The target is a SprT-like domain-containing protein from the PVC group of bacteria, and the sequence used here may be just one domain of it. Its site combines an exposed strand edge with a largely hydrophobic surface of helices and loops, bordered by charged side chains.

Target sequence: MLDGRNDIFRALAKAHIRLTVMATSERTCDVPEHFDLTPREFWNRRARGLGASHERPSVSCAEENVLCCKGDPYSTESILVHEFAHAIHLIGLEKVDPTFDRRLKEAYDAAMAAGKWQKLYAAENHAEYWAEAVQSWFGTNRENDAIHNHVNTREELIEYDPGVAKLCEEVFGKSKWQYRRADDPARKNEPHLRNLDRSILPVFEWSKEEQDAKD

The starting design is a minibinder of 93 residues: MTYAEALRARGLDPADYPGVLVVEIRVLPDGSASYQDEFTEEYPDSFLSVEEVLASGLVDEDRFRAIFDEVLEAVGIDPDDPLFDVVFELAAR

In silico complex, binder last:
């Protein structure tokens, strides 16, 4: 994501941003920056990651999402990319480009006025618009479901919403990284993946109480 | 204090809260960043090198390396770049 953007990395480091990977057995309130979120039951079942803030400077995500473990409740997207995109917008770019949030709001307002992203998660607010666009820019968003459309490549984003795509190019244009699942058979010989025995990886499960509360 | 000690201070049993893997990125002095946070000052013994994490026996090596390199590749950190110092916290057990 931030290849060649050491200016953004320095801003995140000065704000004490940490990257937290929860084990499959862990929940949001197990993260040190989140341990006092209340009610705990609500936060523990709400998501498998949270974006950072100045108050709570942790970007959290889940082991089962990073490694594509069985039972991953978010198996069609990258939580890390989504939540790190929030930290880049709210914390990284705050110091590096003070005009960015305003320009993002302008792009969001123009997209809403043009009838784009209607009834989709990207329309929730300008912050989610950004994170959803970043996921599409790197090819790691959900596709064709109740709250997501077809847009999930850099090329599709440029065609669909050139306003937000221009902002992605400004921030990530030096990055050649594209999302690929850790369980992609084409990746099995990569040095950090080739010795991984996927048959013994943990399986994610919500507790009975957590499953009932989500319903 | 360690994650386990923080849980005990809240009246929670650490045995019910398995460890959290925290990846910390430090920007070295030539990058003009000074990294320090209140949690690091309170829990200095919680931070481990990659070698110390693997020697701890708290994590499977292949699983840890897979998570670590997937995260760093995604965010765009080269662990061999002298600008970065990447450390870990095993925040429970």
């Amino acid at each position: 994501m931030l290849d060649g953007r050491n200016d953004i990395f320095r801003a995140l480091a000065k704000a004490h941003i940490r990257l937290t990977v929860m084990a499959t057995s862990e929940r949001t309130c197990d993260v040190p920056e989140h341990f006092d979120l209340t009610p705990r039951e609500f936060w523990n079942r709400r998501a498998r990651g949270l974006g950072a803030s100045h108050e709570r400077p942790s970007v959290s995500c889940a082991e089962e999402n990073v490694l594509c473990c069985k039972g991953d409740p978010y198996s069609t997207e990258s939580i890390l990319v989504h939540e790190f995109a929030h930290a880049i917008h709210l914390i990284g770019l705050e110091k590096v480009d003070p005009t960015f949030d305003r320009r993002l709001k302008e792009a969001y307002d123009a997209a809403m006025a043009a009838g784009k992203w209607q009834k989709l998660y990207a329309a929730e607010n300008h912050a989610e618009y950004w994170a959803e666009a970043v996921q599409s820019w790197f090819g790691t968003n959900r596709e064709n479901d109740a709250i997501h459309n077809h847009v999930n490549t850099r090329e599709e984003l440029i065609e669909y919403d050139p306003g937000v795509a221009k902002l992605c190019e400004e921030v990530f244009g030096k990055s050649k990284w594209q999302y690929r699942r850790a369980d992609d058979p084409a990746r099995k010989n990569e040095p950090h993946l080739r010795n991984l025995d996927r048959s013994i990886l943990p399986v994610f499960e919500w507790s009975k109480e957590e499953q009932d509360a989500k319903d | 204090m360690t994650y386990a000690e923080a849980l005990r201070a809240r009246g929670l049993d650490p045995a019910d809260y398995p460890g959290v893997l925290v990846v910390e990125i430090r920007v070295l002095p030539d990058g003009s960043a000074s990294y320090q946070d209140e949690f690091t000052e309170e829990y200095p013994d919680s931070f481990l090198s990659v070698e110390e994490v693997l020697a701890s026996g708290l994590v499977d090596e292949d699983r840890f390396r897979a998570i670590f390199d997937e995260v760093l590749e995604a965010v765009g950190i080269d662990p061999d770049d002298p600008l970065f110092d990447v450390v870990f916290e095993l925040a429970a057990r």

All structures here are predicted, and every binding outcome is computed from them rather than measured. At the start, the binder's first strand pairs with target Leu19 and Val21, while its third helix lies across target Val66, Leu67, Leu80 and His192. Each round makes one or more swaps in the binder, always working from the best design so far.

Binder Phe84, in a loop, rests against target Phe9. Is the Phe84Tyr variant predicted to bind worse? No, about equally, so the starting design stays. Tyr84 finds no steady partner, and the binder shifts, with its Leu21 reaching target Phe9 and its strand hydrogen bonds rearranging. These new contacts may offset the lost ones.

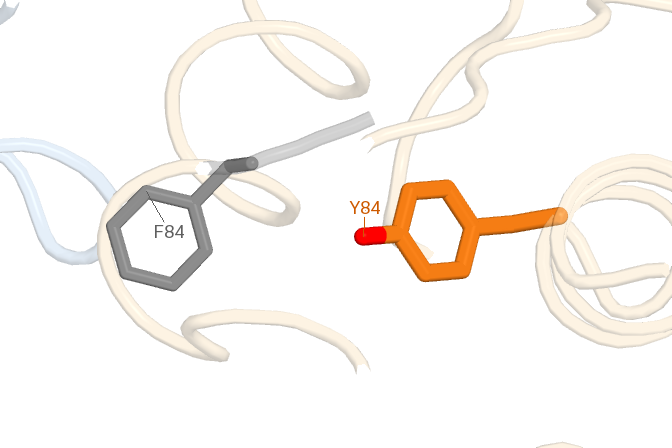
Phe84Tyr is shown with the old binder laid onto the new pose, the old side chain gray and the new one orange; target residues, blue in close-ups, are too distant to appear here. Dashes in these pictures mark polar contacts in a single prediction; the description keeps to bonds found in a majority of the models.

On the binder's first strand, Glu24 forms a salt bridge with target Arg18. On its third helix, Glu73 pairs with target Arg187, and Val75 touches target Leu19, Leu80 and Phe84. Does Glu24Met/Glu73Arg/Val75Ser damage binding? It doesn't; predicted binding is stable, and the swaps are not kept. Both salt bridges go and Ser75 packs less widely, but in the shifted pose Met24 makes backbone hydrogen bonds to target Leu19 and Val21, which may compensate.

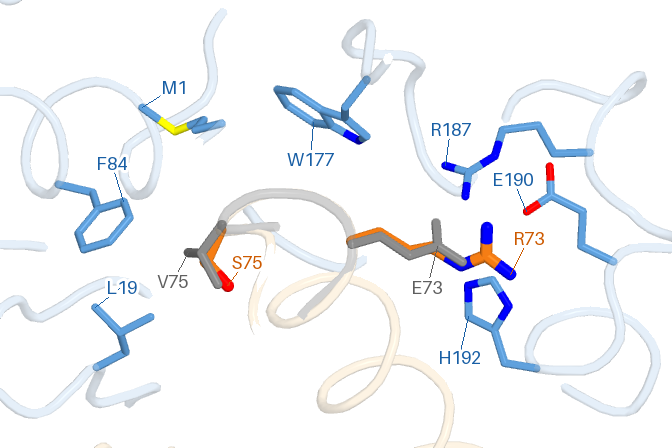
Val75Ser and Glu73Arg are shown with target residues including Leu19, Phe84, Arg187 and His192.

Binder Glu70, on the third helix, lies against target Val66, Ala182 and His192, hydrogen bonds to that histidine, and forms a salt bridge with target Arg187 close to Glu190. How does Glu70Asn change binding? It boosts predicted binding, and this becomes the best design so far. Asn70 hydrogen bonds to target Arg187 and His192. The neutral amide plausibly helps by keeping both polar partners while avoiding repulsion from target Glu190.

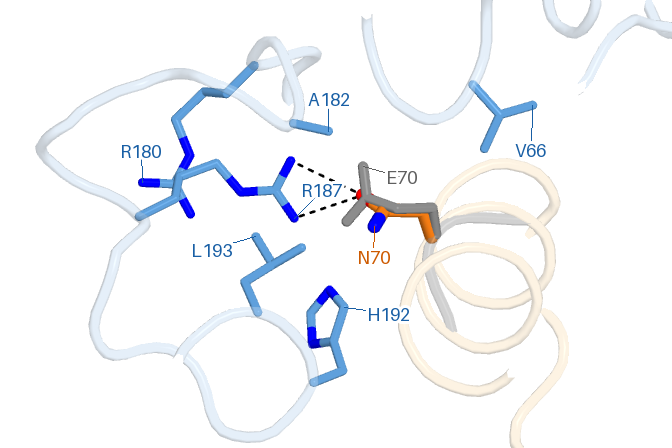
Glu70Asn is shown with target residues including Val66, Ala182, Arg187 and His192.

With Asn70 in place, binder Phe84 still touches target Phe9. Is Phe84Tyr expected to bind worse in this setting? Yes, worse, and it is dropped. Tyr84 again has no lasting contact, and as the pose moves, binder Leu83 leaves target Asn6 and binder Glu89 loses its salt bridge to target Arg18. The added hydroxyl may suit this nonpolar spot poorly, though round one shows that its cost depends on the rest of the design.

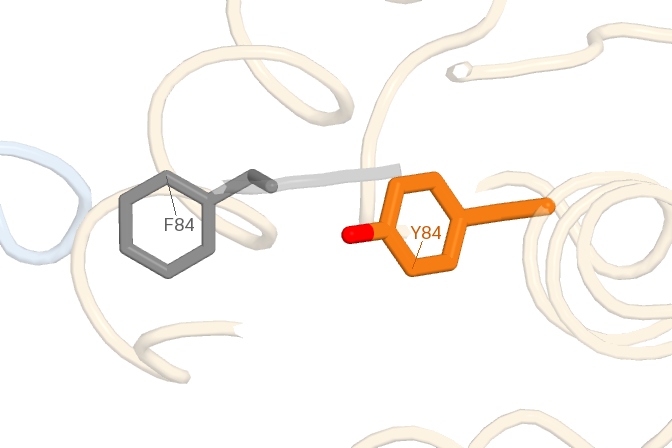
Phe84Tyr is shown with the old binder laid onto the new pose and no target residue near enough to draw.

Does Phe84Leu, which removes the same loop ring from beside target Phe9, damage binding? It does; modelled binding suffers, so phenylalanine stays. Leu84 makes no steady contact, the pose shifts, and binder Leu83 again parts from target Asn6. Hydrophobicity alone seems insufficient here, perhaps because leucine lacks the reach and flat face of the ring.

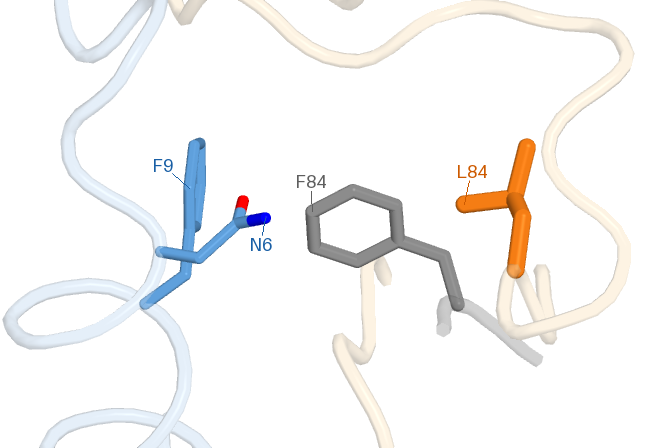
Phe84Leu is shown with target Asn6 and Phe9.

Binder Arg10, on the first helix, forms a salt bridge with target Asp30 and lies against the like-charged target Arg40. What does Arg10Val do to binding? It erodes predicted binding and is set aside. Val10 has no steady hold on the target, and the binder moves. The salt bridge and packing were probably worth more than the nearby repulsion cost.

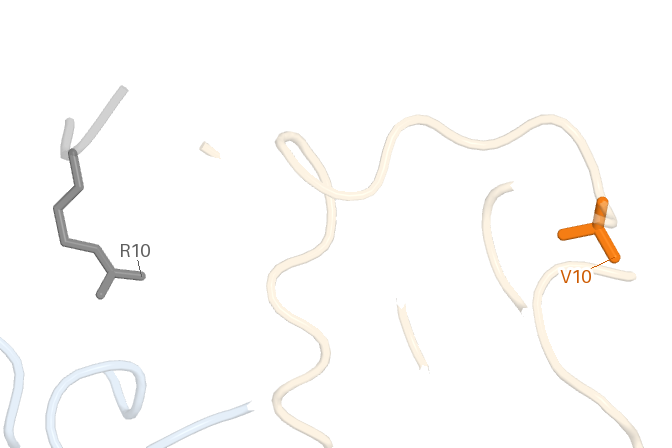
Arg10Val is shown with the old binder superimposed on the new pose and no target residue within drawing range.

Binder Val53, on the second helix, has no steady target partner; binder Asn70 bonds to target Arg187 and His192, and binder Phe84 meets target Phe9. Is Val53Leu/Asn70Glu/Phe84Tyr predicted to bind worse? Yes, worse, and none of it is kept. Leu53 and Tyr84 make no lasting contacts, while Glu70 regains its salt bridge along with its closeness to target Glu190. Earlier rounds disfavor both Glu70 and Tyr84 in this setting, so little can be learned about Leu53.

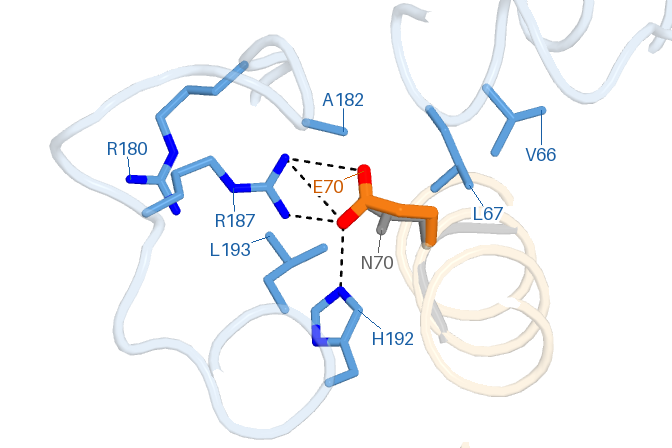
Asn70Glu is shown with target residues including Val66, Ala182, Arg187 and His192.

Binder Arg63, on the third helix, forms a salt bridge with target Glu63 and leans on target Leu201 and Pro202. Does Arg63Gln damage binding? It does; computed binding suffers, and arginine is retained. Gln63 touches target Leu196 and Leu201 but cannot supply a positive charge. Losing the salt bridge is the likeliest cause, although contacts elsewhere disappear too.

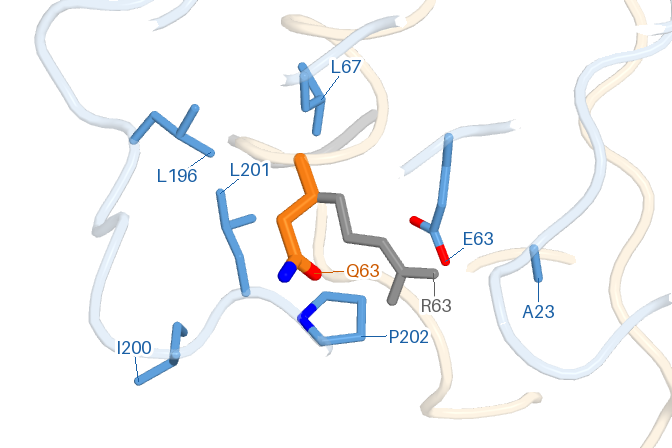
Arg63Gln is shown with target residues including Glu63, Leu196, Leu201 and Pro202.

Binder Val22, on the first strand, sits against target Arg18. How does Val22Asn change binding? It weakens predicted binding and is discarded. Asn22 only grazes target Ile17 and Arg18, and neighboring binder Val23 loses its backbone hydrogen bond to target Leu19. Valine favors an extended backbone more than asparagine does, so the swap may loosen the strand pairing.

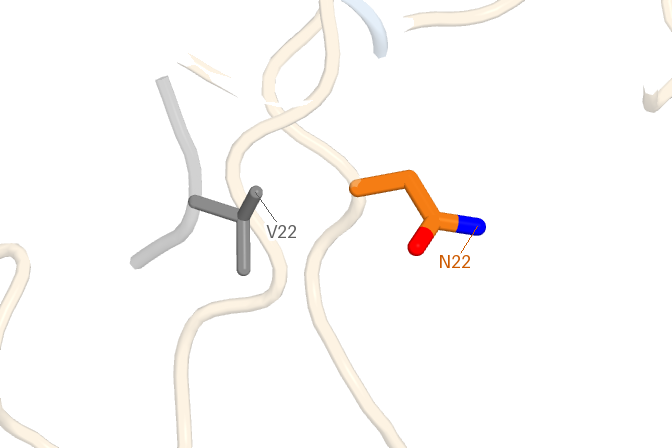
Val22Asn is shown with the old binder laid onto the new pose and no target residue close enough to include.

Binder Leu7, on the first helix, brushes target Asp30. On the third helix, binder Val71 touches target Val66 and Leu80, and binder Glu73 meets target Trp177 and Arg187. Is Leu7Asp/Val71Tyr/Glu73Leu expected to bind worse? Yes, worse, so the set is dropped. Asp7 has no steady contact, and Leu73 keeps target Trp177 but forfeits the salt bridge. Tyr71 reaches target Leu19, Val21, Cys61 and Leu80, while binder Val75 loses target Leu19. Crowding or the missing charge could be responsible, but the effects cannot be separated.

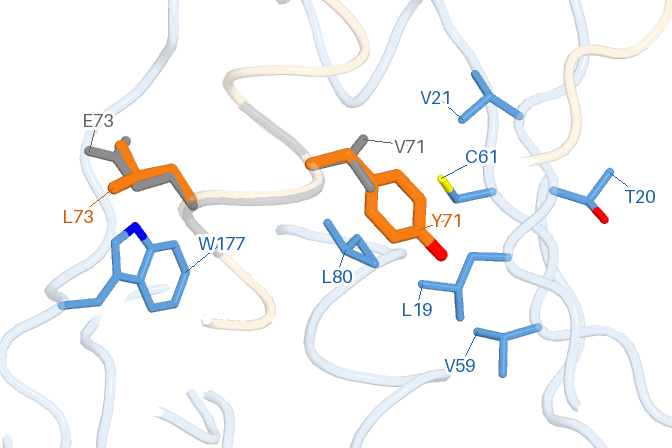
Val71Tyr and Glu73Leu are shown with target residues including Leu19, Val21, Cys61, Leu80 and Trp177.

Binder Ile77, in the loop after the third helix, nestles against target Phe9. Does Ile77Phe damage binding? It does; predicted binding suffers, and isoleucine stays. Phe77 holds no steady contact, and the shifted binder loses packing at target Asn6 and a salt bridge to target Arg18. The larger, rigid ring may not fit where the branched side chain did.

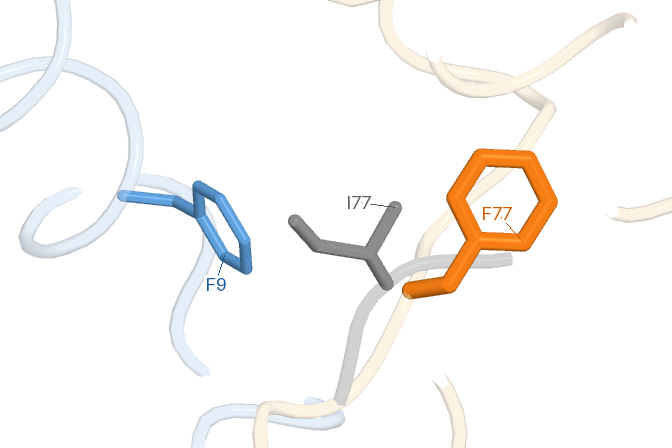
Ile77Phe is shown with target Phe9.

Binder Glu24 and Arg63 form salt bridges with target Arg18 and Glu63 respectively, and binder Asn70 bonds to target Arg187 and His192. What does Glu24Arg/Arg63Gln/Asn70Glu do to binding? It erodes modelled binding and is not carried forward. Arg24 gains a salt bridge to target Glu33 and hydrogen bonds along the target strand, but sits near the positive target Arg18. Gln63 loses its salt bridge as Glu70 recovers one. Those two swaps are each unfavorable alone, so they could mask any benefit from Arg24.

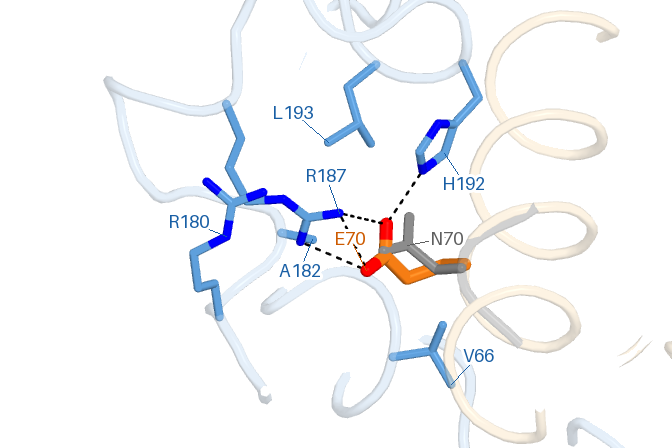
Asn70Glu is shown among target Val66, Arg180, Ala182, Arg187, His192 and Leu193.

Binder Asn70 still hydrogen bonds to target Arg187 and His192. Is the Asn70Arg variant predicted to bind worse? Yes, worse, and asparagine remains. Arg70 reaches the backbone of target Val66 and Arg180 and adds packing, but brings positive charge close to target Arg187. With target Arg187 and Glu190 both nearby, either charge meets a like charge, which may explain the advantage of a neutral side chain.

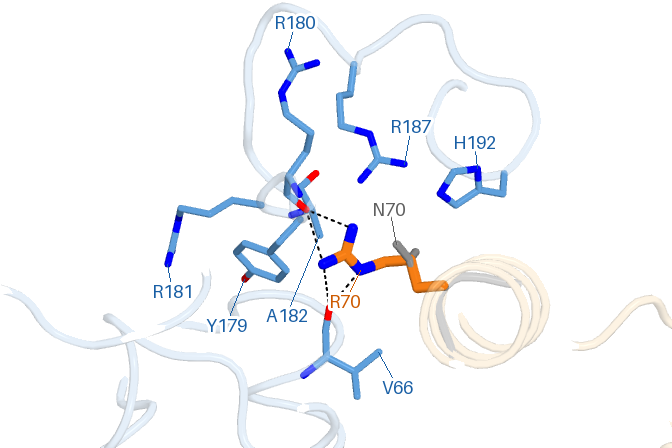
Asn70Arg is shown with target residues including Val66, Arg180, Arg187 and His192.

Binder Tyr17, in a loop, and Arg65, on the third helix, lightly touch target Glu26 and His192 respectively, while binder Val22 rests on target Arg18. Does Tyr17Phe/Val22Ile/Arg65Gln damage binding? It does; computed binding suffers, and the swaps are dropped. Phe17 loses its faint contact, while Ile22 and Gln65 keep the same partners. Such small contact changes do not explain the result.

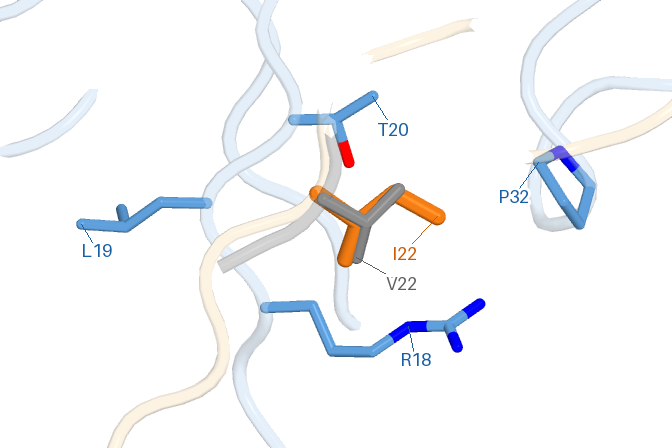
Val22Ile is shown with target Arg18, Leu19, Thr20 and Pro32.

On the third helix, binder Ala66 touches target Leu196, and binder Ala74 meets target Met1 and Trp177; binder Ile77 lies against target Phe9. How does Ala66Ile/Ala74Leu/Ile77Arg change binding? It erodes predicted binding severely and is rejected. Ile66 adds target Leu67, Leu74 adds target Leu80 and Val81, and Arg77 still touches target Phe9. Yet the pose shifts, separating binder Asp62 from target Asn195 and binder Val75 from target Leu80, and breaking the bond from binder Asn70 to target His192. Extra bulk may displace the helix, or the charge may suit its nonpolar neighbor poorly; no single swap can be blamed.

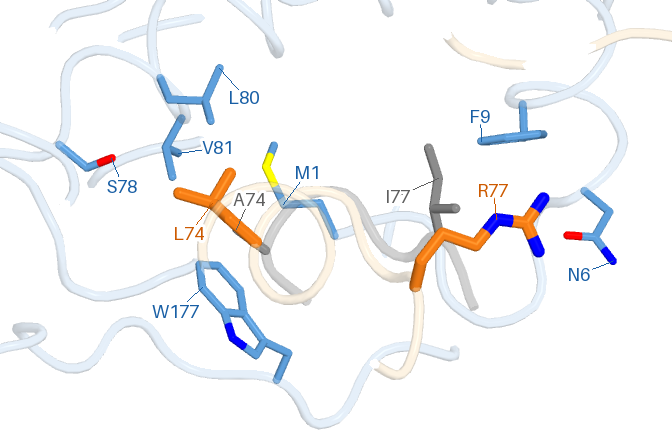
Ala74Leu and Ile77Arg are shown with target residues including Met1, Phe9, Leu80, Val81 and Trp177.

Binder Asp69, on the third helix, lies against target His192. Is Asp69Leu expected to bind worse? No, about equally, and the best design so far is unchanged. Leu69 touches the same histidine, suggesting that this contact does not depend on charge.

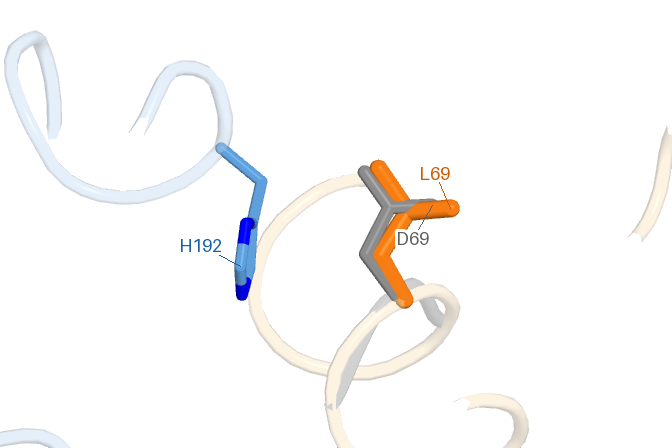
Asp69Leu is shown with target His192.

Binder Asp37 and Val87, on the second and third strands, have no steady target contacts, while binder Asn70 bonds to target Arg187 and His192. Does Asp37Phe/Asn70Glu/Val87Ile damage binding? It doesn't; predicted binding improves, making this the best design so far. Phe37 packs against target Leu19 and pairs with its backbone, a bond that binder Val23 gives up. Glu70 recovers its salt bridge to target Arg187, and Ile87 has no steady partner. The pose changes so that the binder's second strand takes over the target's strand edge. That arrangement may outweigh the earlier cost of Glu70, though no variant isolates the source of the gain.

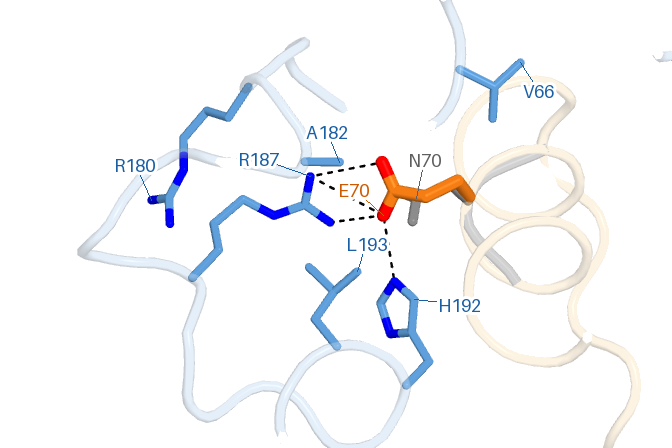
Asn70Glu is shown beside target residues including Ala182, Arg187 and His192.

In this pose, binder Gln36 on the second strand touches target Arg18 and hydrogen bonds to target Glu33. Binder Glu41, in a loop, rests on target Ala13 and Lys14, and binder Glu73 pairs with target Arg187. What does Gln36Arg/Glu41Met/Glu73Asp do to binding? It leaves predicted binding about as it is, and is not kept. Arg36 gains a salt bridge to target Glu33 but sits near the like-charged target Arg18, Met41 keeps the same neighbors, and the shorter Asp73 loses its salt bridge. Gains and losses may roughly cancel.

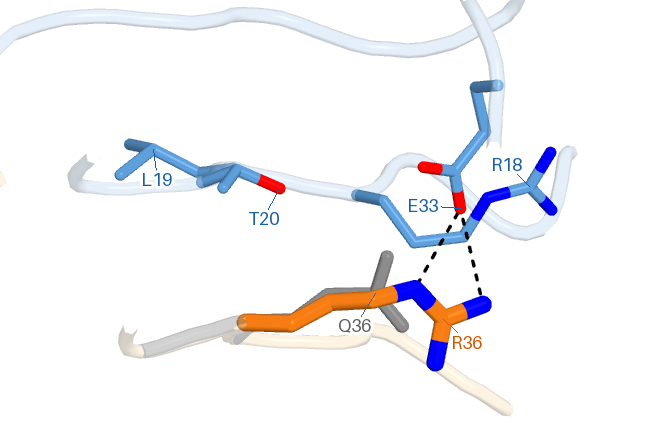
Gln36Arg is shown with target Arg18, Leu19, Thr20 and Glu33.

The best design overall comes from round seventeen and is predicted to bind far better than the start, with a confidently modelled interface. Because binder position 70 returns to glutamate, its net change is just Asp37Phe/Val87Ile.

Final sequence: MTYAEALRARGLDPADYPGVLVVEIRVLPDGSASYQFEFTEEYPDSFLSVEEVLASGLVDEDRFRAIFDEVLEAVGIDPDDPLFDVIFELAAR

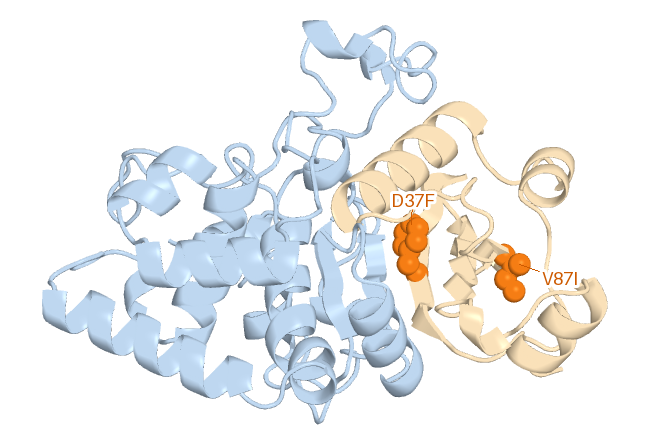
The whole final complex is shown with the target pale blue, the binder pale orange and the side chains that differ from the start as orange spheres.

For this target, the predictions favor a binder strand paired with the backbone of target Ile17, Leu19 and Val21. In the best design, binder Phe39, Phe37 and Tyr35 provide that pairing. The two phenylalanines also cover hydrophobic surface around target Phe9 and Leu19, while binder Gln36 and Glu38 supply polar partners for target Glu33 and Arg18.

Along the binder's third helix, the predictions favor a positive Arg63 facing target Glu63 and compact nonpolar side chains at Ala66, Ile67, Val71 and Ala74. Binder position 70 is best served by a polar partner for target Arg187 and His192: asparagine leads in the earlier pose, and only glutamate is tried in the final one. Binder positions 69 and 73 appear more tolerant, whereas binder Ile77 and Phe84 are the preferred loop residues beside target Phe9.

The changes to avoid, judged from predictions in the earlier pose, are removing the charge of binder Arg10 or Arg63, placing arginine at position 70, putting asparagine at position 22 in the pairing strand, and reshaping the loop residues that meet target Phe9. Adding bulk to the buried face of the helix also looks unfavorable, although that evidence comes only from combined swaps.